# A nanobody against an SgcJ/EcaC family oxidoreductase

The starting design was a nanobody (VHH) that could not be placed with confidence anywhere on its target, a bacterial SgcJ/EcaC family oxidoreductase. All structures and binding outcomes here were predicted by computer, and none came from an assay.

Target sequence: MGTANAAEIRNEIERANQKFMEAFRQGNAAGLAALYTENGMVLPPNHDSVEGREQIKDFWQAVMNMGIKSVKLQIGEVEQHGDTAIEMSRATLYIEGDQEVDQSKYIVIWKRENGEWKLHRDIFNSNLQAQG

Starting nanobody: QLQLVESGGGLVQPGGSLRLSCEASGFTGNFLLMAWYRQAPGKQRELVAFILLGGVERYADSVKGRFTISRDNAKNTVYLQMNSLRPEDTAIYYCAKAESVLSLLGEDYWGKGTPVTVSS

Residues were numbered sequentially along each chain, not by an antibody scheme. Each mutant was made from the running best and compared with it, and its replacements were carried forward only if it came out ahead.

## 1. V to K at position 101 and Y to T at position 109

Both replacements fell in CDR3, where the uncertain pose left the old residues without assignable contacts. The mutant was inferior by the score. It also lacked a reliable pose, so no contact explained the loss.

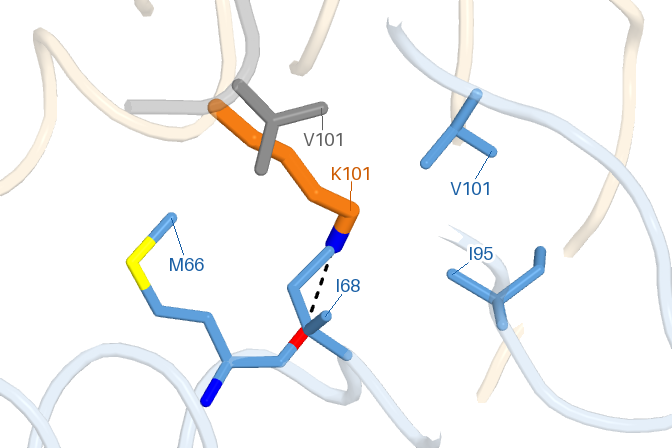
V to K at binder position 101, with the old side chain gray, the new one orange, and target M66, I68, I95 and V101 blue. Here and below, any dashes link polar atoms that lie close in one sampled model; a bond that most other predictions lack is treated as absent in the text.

## 2. L to N at position 32

L32, in CDR1, likewise had no defined partner. Asparagine was predicted to boost binding, and this mutant became the running best. A pose now emerged, with N32 lying against target Q129 and hydrogen bonding to its backbone. An amide probably suited the exposed peptide groups of this loop better than a hydrocarbon did.

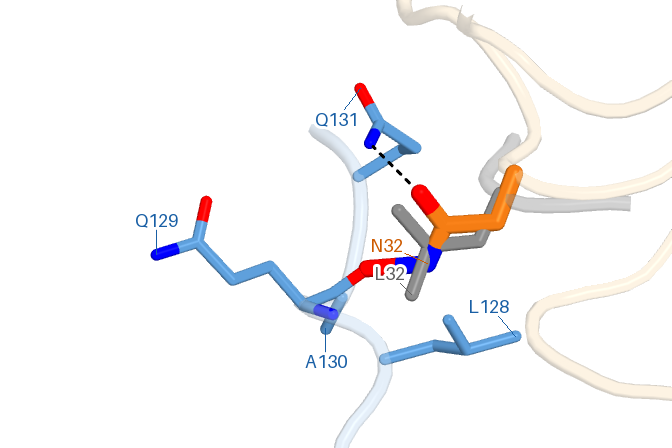
L to N at binder position 32, beside target L128, Q129, A130 and Q131.

## 3. G to S at position 29

G29 of CDR1 only grazed target G132. With serine the score was essentially unchanged, so glycine stayed. S29 brushed target Q131, and binder N32 lost its hydrogen bond, which suggested that this bond was dispensable.

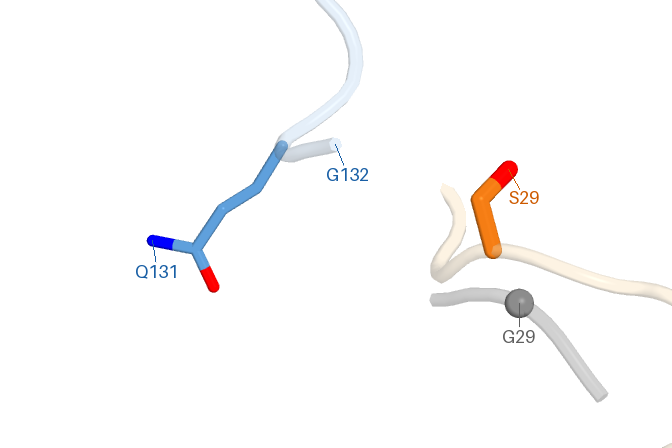
G to S at binder position 29, near target Q131 and G132.

## 4. L to R at position 53

In CDR2, L53 rested against target Q131. Arginine was predicted to leave binding about the same and was not kept. It made only glancing contact with target Q129 and Q131, perhaps because this edge of the interface let a long, charged side chain escape into solvent.

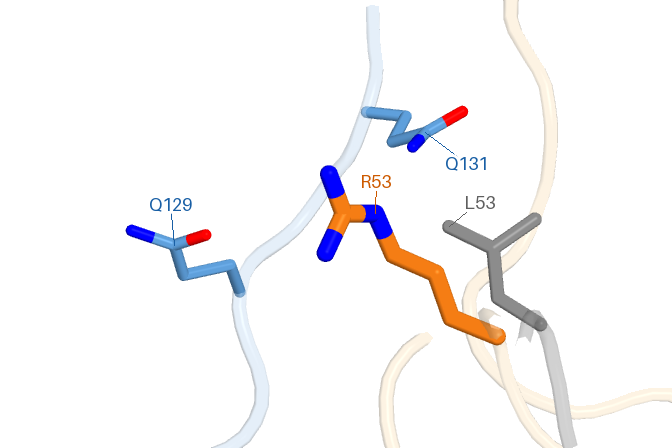
L to R at binder position 53, with target Q129 and Q131.

## 5. E to P at position 99

Binder E99, in CDR3, lightly touched target N46, L128 and A130. The mutant scored level with the running best, and glutamate remained. Proline packed against target A130 while the hydrogen bond from binder N32 disappeared. The acidic group apparently contributed little here.

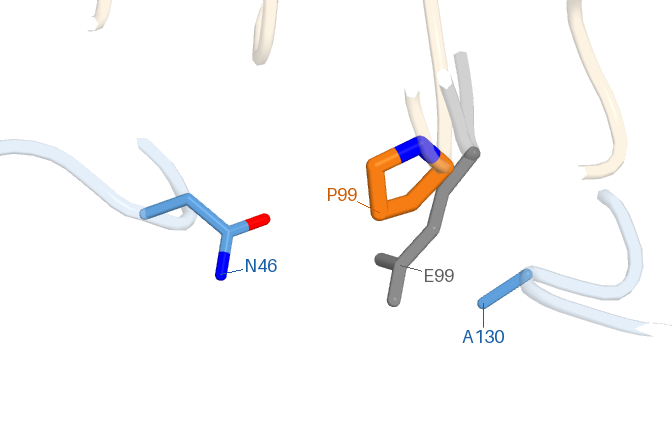
E to P at binder position 99, with target N46 and A130.

## 6. S to K at position 100

S100 of CDR3 sat just within reach of target D102, S126 and L128. Lysine was predicted to diminish binding sharply, and the complex lost its defined pose. Although target D102 offered an opposite charge, there was probably too little room for so long a side chain.

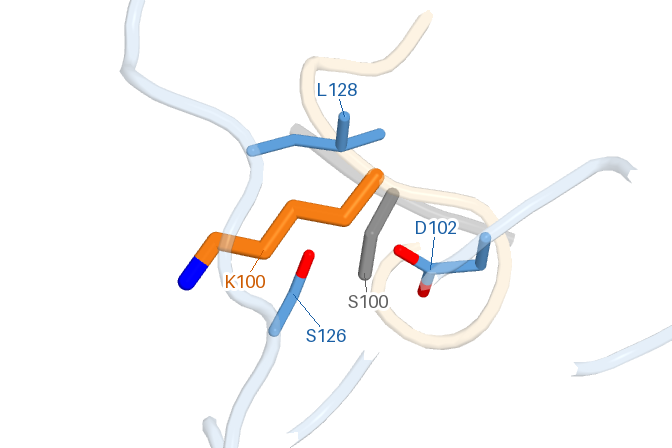
S to K at binder position 100, with target D102, S126 and L128.

## 7. E to L at position 57 and S to K at position 100

E57, in CDR2, had no consistent target partner, while binder S100 skimmed target D102, S126 and L128. By the score, the pair was far inferior. Again no dependable pose formed. Lysine alone had been enough to cause this, and the leucine did not rescue it.

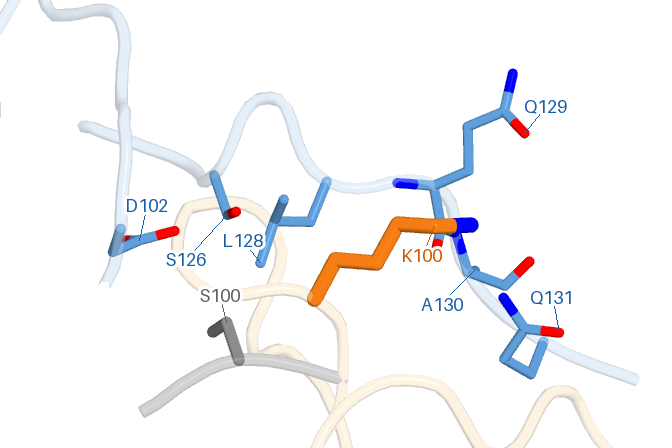
S to K at binder position 100, with the mutant laid onto the earlier pose near target D102, S126 and L128 through Q131.

## 8. F to L at position 31

F31 of CDR1 made no lasting contact with the target. Its replacement was predicted to diminish binding. Leucine found no steady partner either, but binder N32 lost its hydrogen bond, and binder L47 and F50 came away from target I95 and V101, respectively. The ring may have supported the binding surface from within the nanobody.

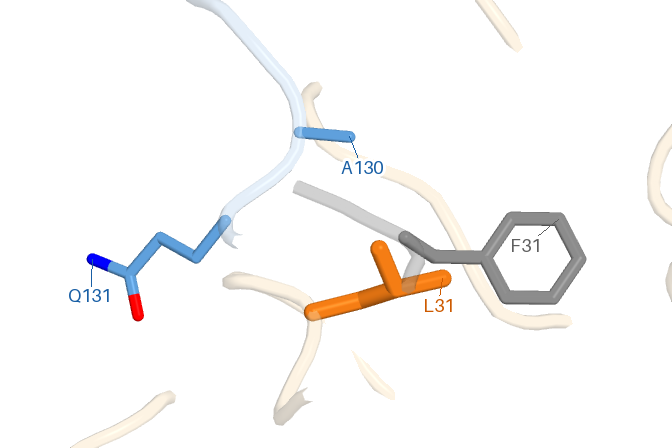
F to L at binder position 31, with target A130 and Q131.

## 9. N to Q at position 32

Binder N32 lay against target Q129 and bonded to its backbone. Lengthening it to glutamine made no real difference to the score, so asparagine was retained. Q32 leaned on target L128 without the hydrogen bond. Since both amides served, polarity here seemed to matter more than that particular bond.

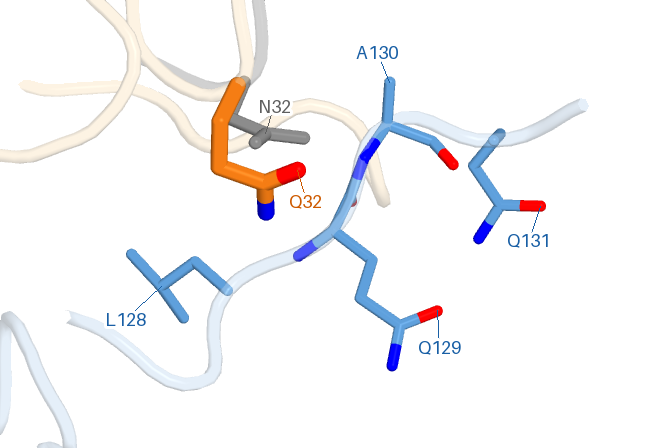
N to Q at binder position 32, beside target L128, Q129, A130 and Q131.

## 10. S to P at position 100 and L to D at position 105

Within CDR3, S100 had faint contacts with target D102, S126 and L128, whereas L105 nestled against the helical target residues F59, A62, V63 and M66. The combination was predicted to diminish binding greatly, and it could not be placed reliably. A carboxylate on that hydrophobic face would be costly, and proline could have distorted the loop, but neither was tested alone.

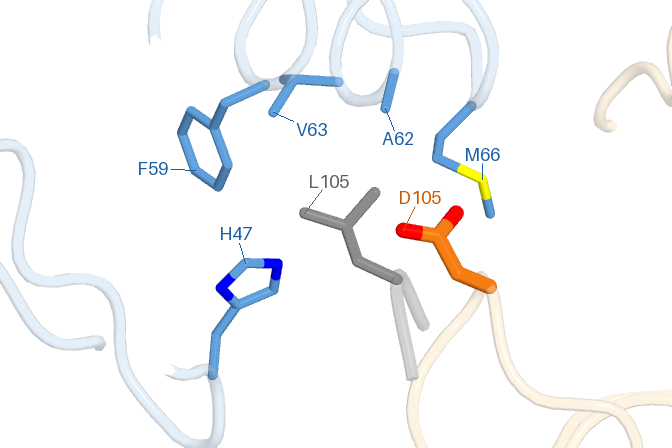
L to D at binder position 105, with the mutant laid onto the earlier pose beside target H47, F59, A62, V63 and M66.

## 11. L to Y at position 104

Binder L104, also in CDR3, packed against target M66. The tyrosine mutant was much inferior by the score and had no settled pose. A larger, rigid ring with a polar tip probably could not fit beside the target helix as leucine had.

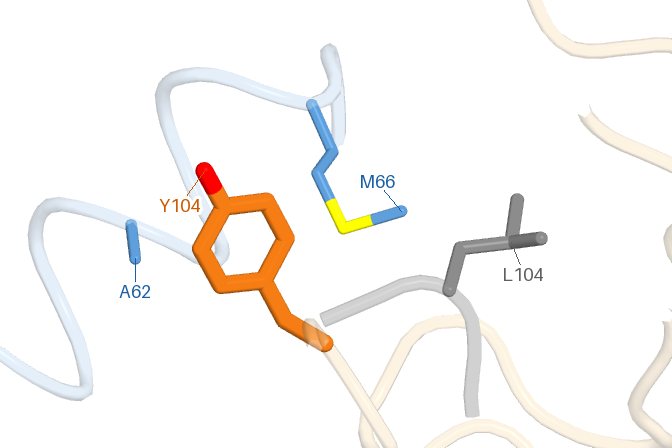
L to Y at binder position 104, with target A62 and M66.

## 12. L to F at position 102

L102 of CDR3 reached a hydrophobic cluster formed by target V63, L93 and F124. Phenylalanine was predicted to boost binding and joined N32 in the running best. The ring kept those partners and added target P45 and F59, so it likely filled this nonpolar space more completely.

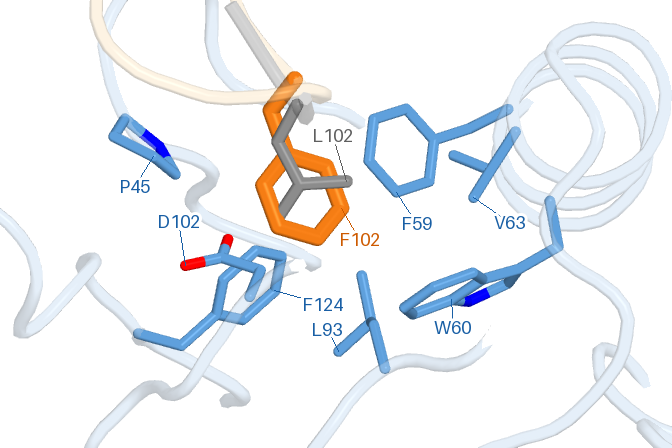
L to F at binder position 102, among target P45, F59, W60, V63, L93 and F124.

## 13. R to W at position 58

R58, in CDR2, lay along target Q99 and V101 and hydrogen bonded to the backbone of target E100. Tryptophan was superior by the score and was carried forward. It took different partners, target M66, G67 and I95.

The surrounding interface shifted too. Binder framework residue L47 moved from target I95 to M66, and binder Y37 lost both its packing and its hydrogen bond with that methionine. Binder L52 and V56 gained contact with target V101 and Q99, respectively. The benefit may have come from this wider repacking as much as from the indole itself.

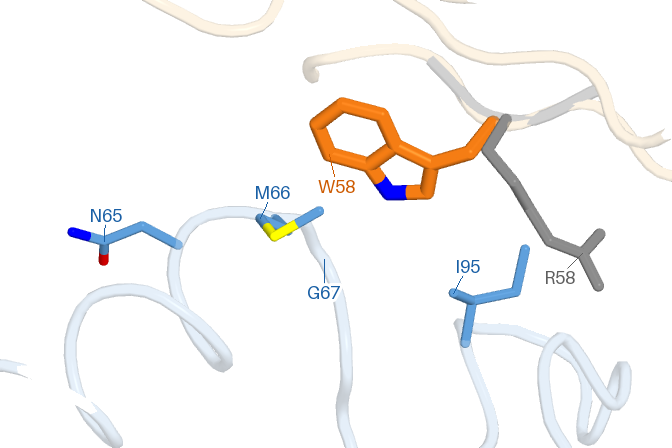
R to W at binder position 58, with the old binder laid onto the new pose near target N65, M66, G67 and I95.

## 14. F to T at position 50 and V to A at position 101

F50 of CDR2 touched target V101, and the binder's own V101, in CDR3, met target M66, I68 and V101. Shrinking both was predicted to diminish binding severely. No trustworthy pose remained. The pair presumably stripped too much hydrophobic surface from one patch, though their shares could not be separated.

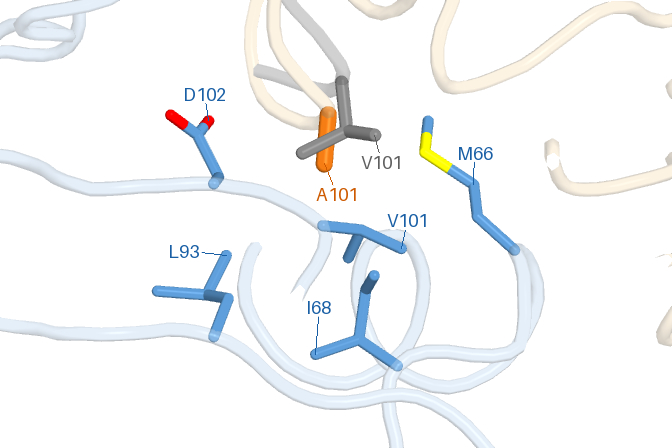
V to A at binder position 101, with target M66, I68, L93, V101 and D102.

## 15. N to L at position 30 and S to F at position 103

N30 of CDR1 shared a backbone-to-backbone hydrogen bond with target Q131, and S103 of CDR3 touched and hydrogen bonded to target N46. This mutant was inferior by the score. L30 kept the backbone bond and added packing on target Q131, while F103 lay against target P45 and N46 without serine's bond. Binder L105 also lost target V63. The ring might have displaced CDR3, but its effect was not isolated.

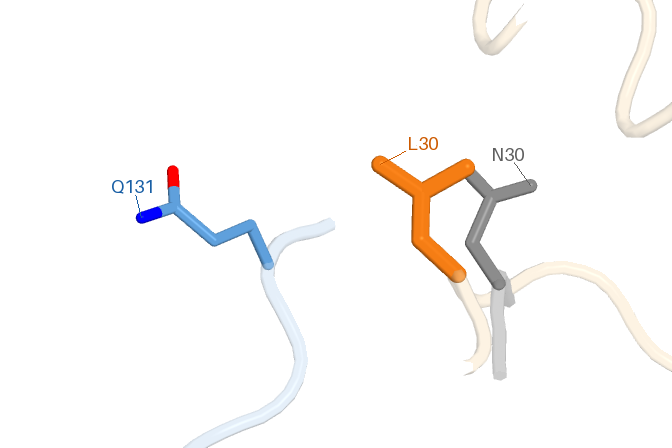
N to L at binder position 30, beside target Q131.

## 16. W to Q at position 58 and F to L at position 102

Binder W58 covered target M66, G67 and I95, while binder F102 by now contacted target P45, F59, W60, V63, L93 and F124. Together the replacements were predicted to boost binding, and both entered the running best.

Q58 held on to target G67 and I95, and the restored L102 to target P45, L93 and F124. Binder S103 gained packing on target P45 and exchanged its earlier hydrogen bond to target N46 for one through the backbone. The smaller side chains perhaps let CDR3 seat better. Neither could be credited alone, particularly as phenylalanine had beaten leucine when position 58 was arginine.

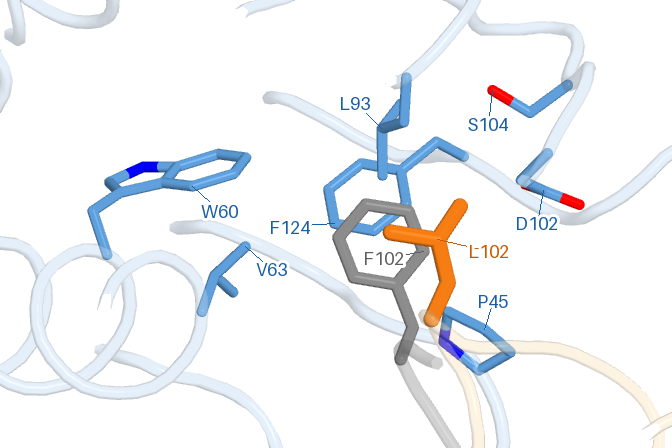
F to L at binder position 102, among target P45, W60, V63, L93 and F124.

## 17. G to N at position 106

G106 of CDR3 passed lightly by target N46 and H47. Asparagine proved far inferior by the score. It packed against and hydrogen bonded to target H47, but binder L102 traded target P45 for V63, and binder S103 lost its backbone bond to target N46. Glycine's small size or flexibility was probably what allowed its neighbours to sit well.

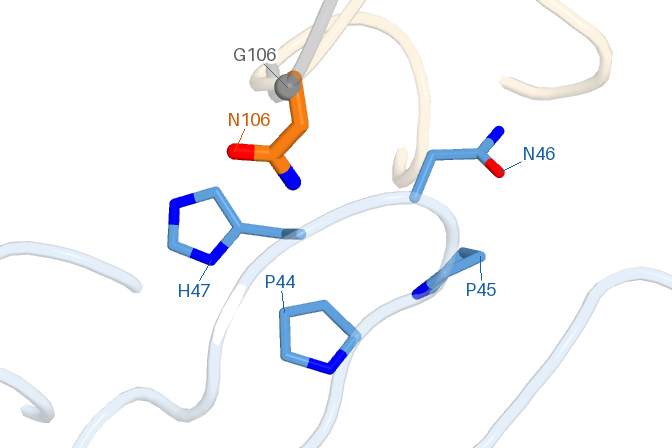
G to N at binder position 106, with target P44, P45, N46 and H47.

## 18. N to G at position 30 and E to T at position 57

In the running best, N30 of CDR1 only brushed target Q131, and E57 of CDR2 just reached target I95. Predicted binding was about unchanged, and neither replacement was kept. G30 grazed target Q131 and G132, and T57 stayed marginally in touch with target I95, consistent with both positions being peripheral.

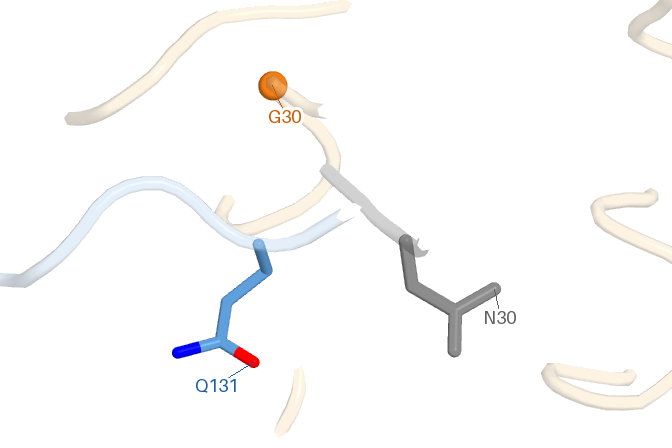
N to G at binder position 30, with the old binder laid onto the new pose beside target Q131.

## The final design and what the target wanted

The overall best was mutant 16, which differed from the start only by L to N at position 32 and R to Q at position 58. It was far superior to the start by the score, and its interface was predicted with confidence.

Final nanobody: QLQLVESGGGLVQPGGSLRLSCEASGFTGNFNLMAWYRQAPGKQRELVAFILLGGVEQYADSVKGRFTISRDNAKNTVYLQMNSLRPEDTAIYYCAKAESVLSLLGEDYWGKGTPVTVSS

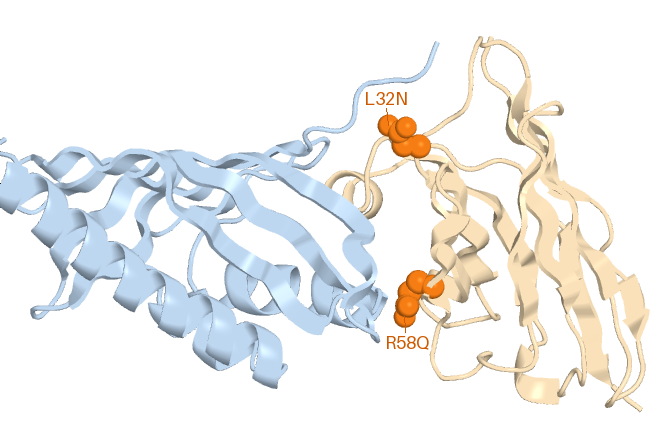
The whole final complex, with the target pale blue, the binder pale orange and the side chains that differ from the start as orange spheres.

The predictions favored a hydrophobic CDR3 at the heart of the interface. Binder V101 met target M66, I68 and V101, binder L102 met target P45, L93 and F124, and binder L105 covered the target helix at F59, A62, V63 and M66. Position 102 accepted leucine or phenylalanine, depending on context. Around these anchors the predictions favored small binder residues: S100, G106 and, less certainly, S103 beside target P45 and N46.

CDR2 and the framework widened the footprint. Binder F50 and L52 rested on target V101, binder L47 on target M66 and binder V56 on target Q99, while binder K64 formed a salt bridge with target E96. Position 58 did best with an uncharged side chain against target G67 and I95, and position 32 with an amide beside target L128 and Q129. Binder positions 29, 30, 53, 57 and 99 tolerated some change without gain.

The predictions argued against lysine at binder position 100, tyrosine at 104, asparagine at 106 and leucine in place of F31, despite that ring's lack of a steady target contact. On the weaker evidence of paired replacements, they also disfavored a negative charge at 105 and trimming of the hydrophobic side chains at 50 and 101.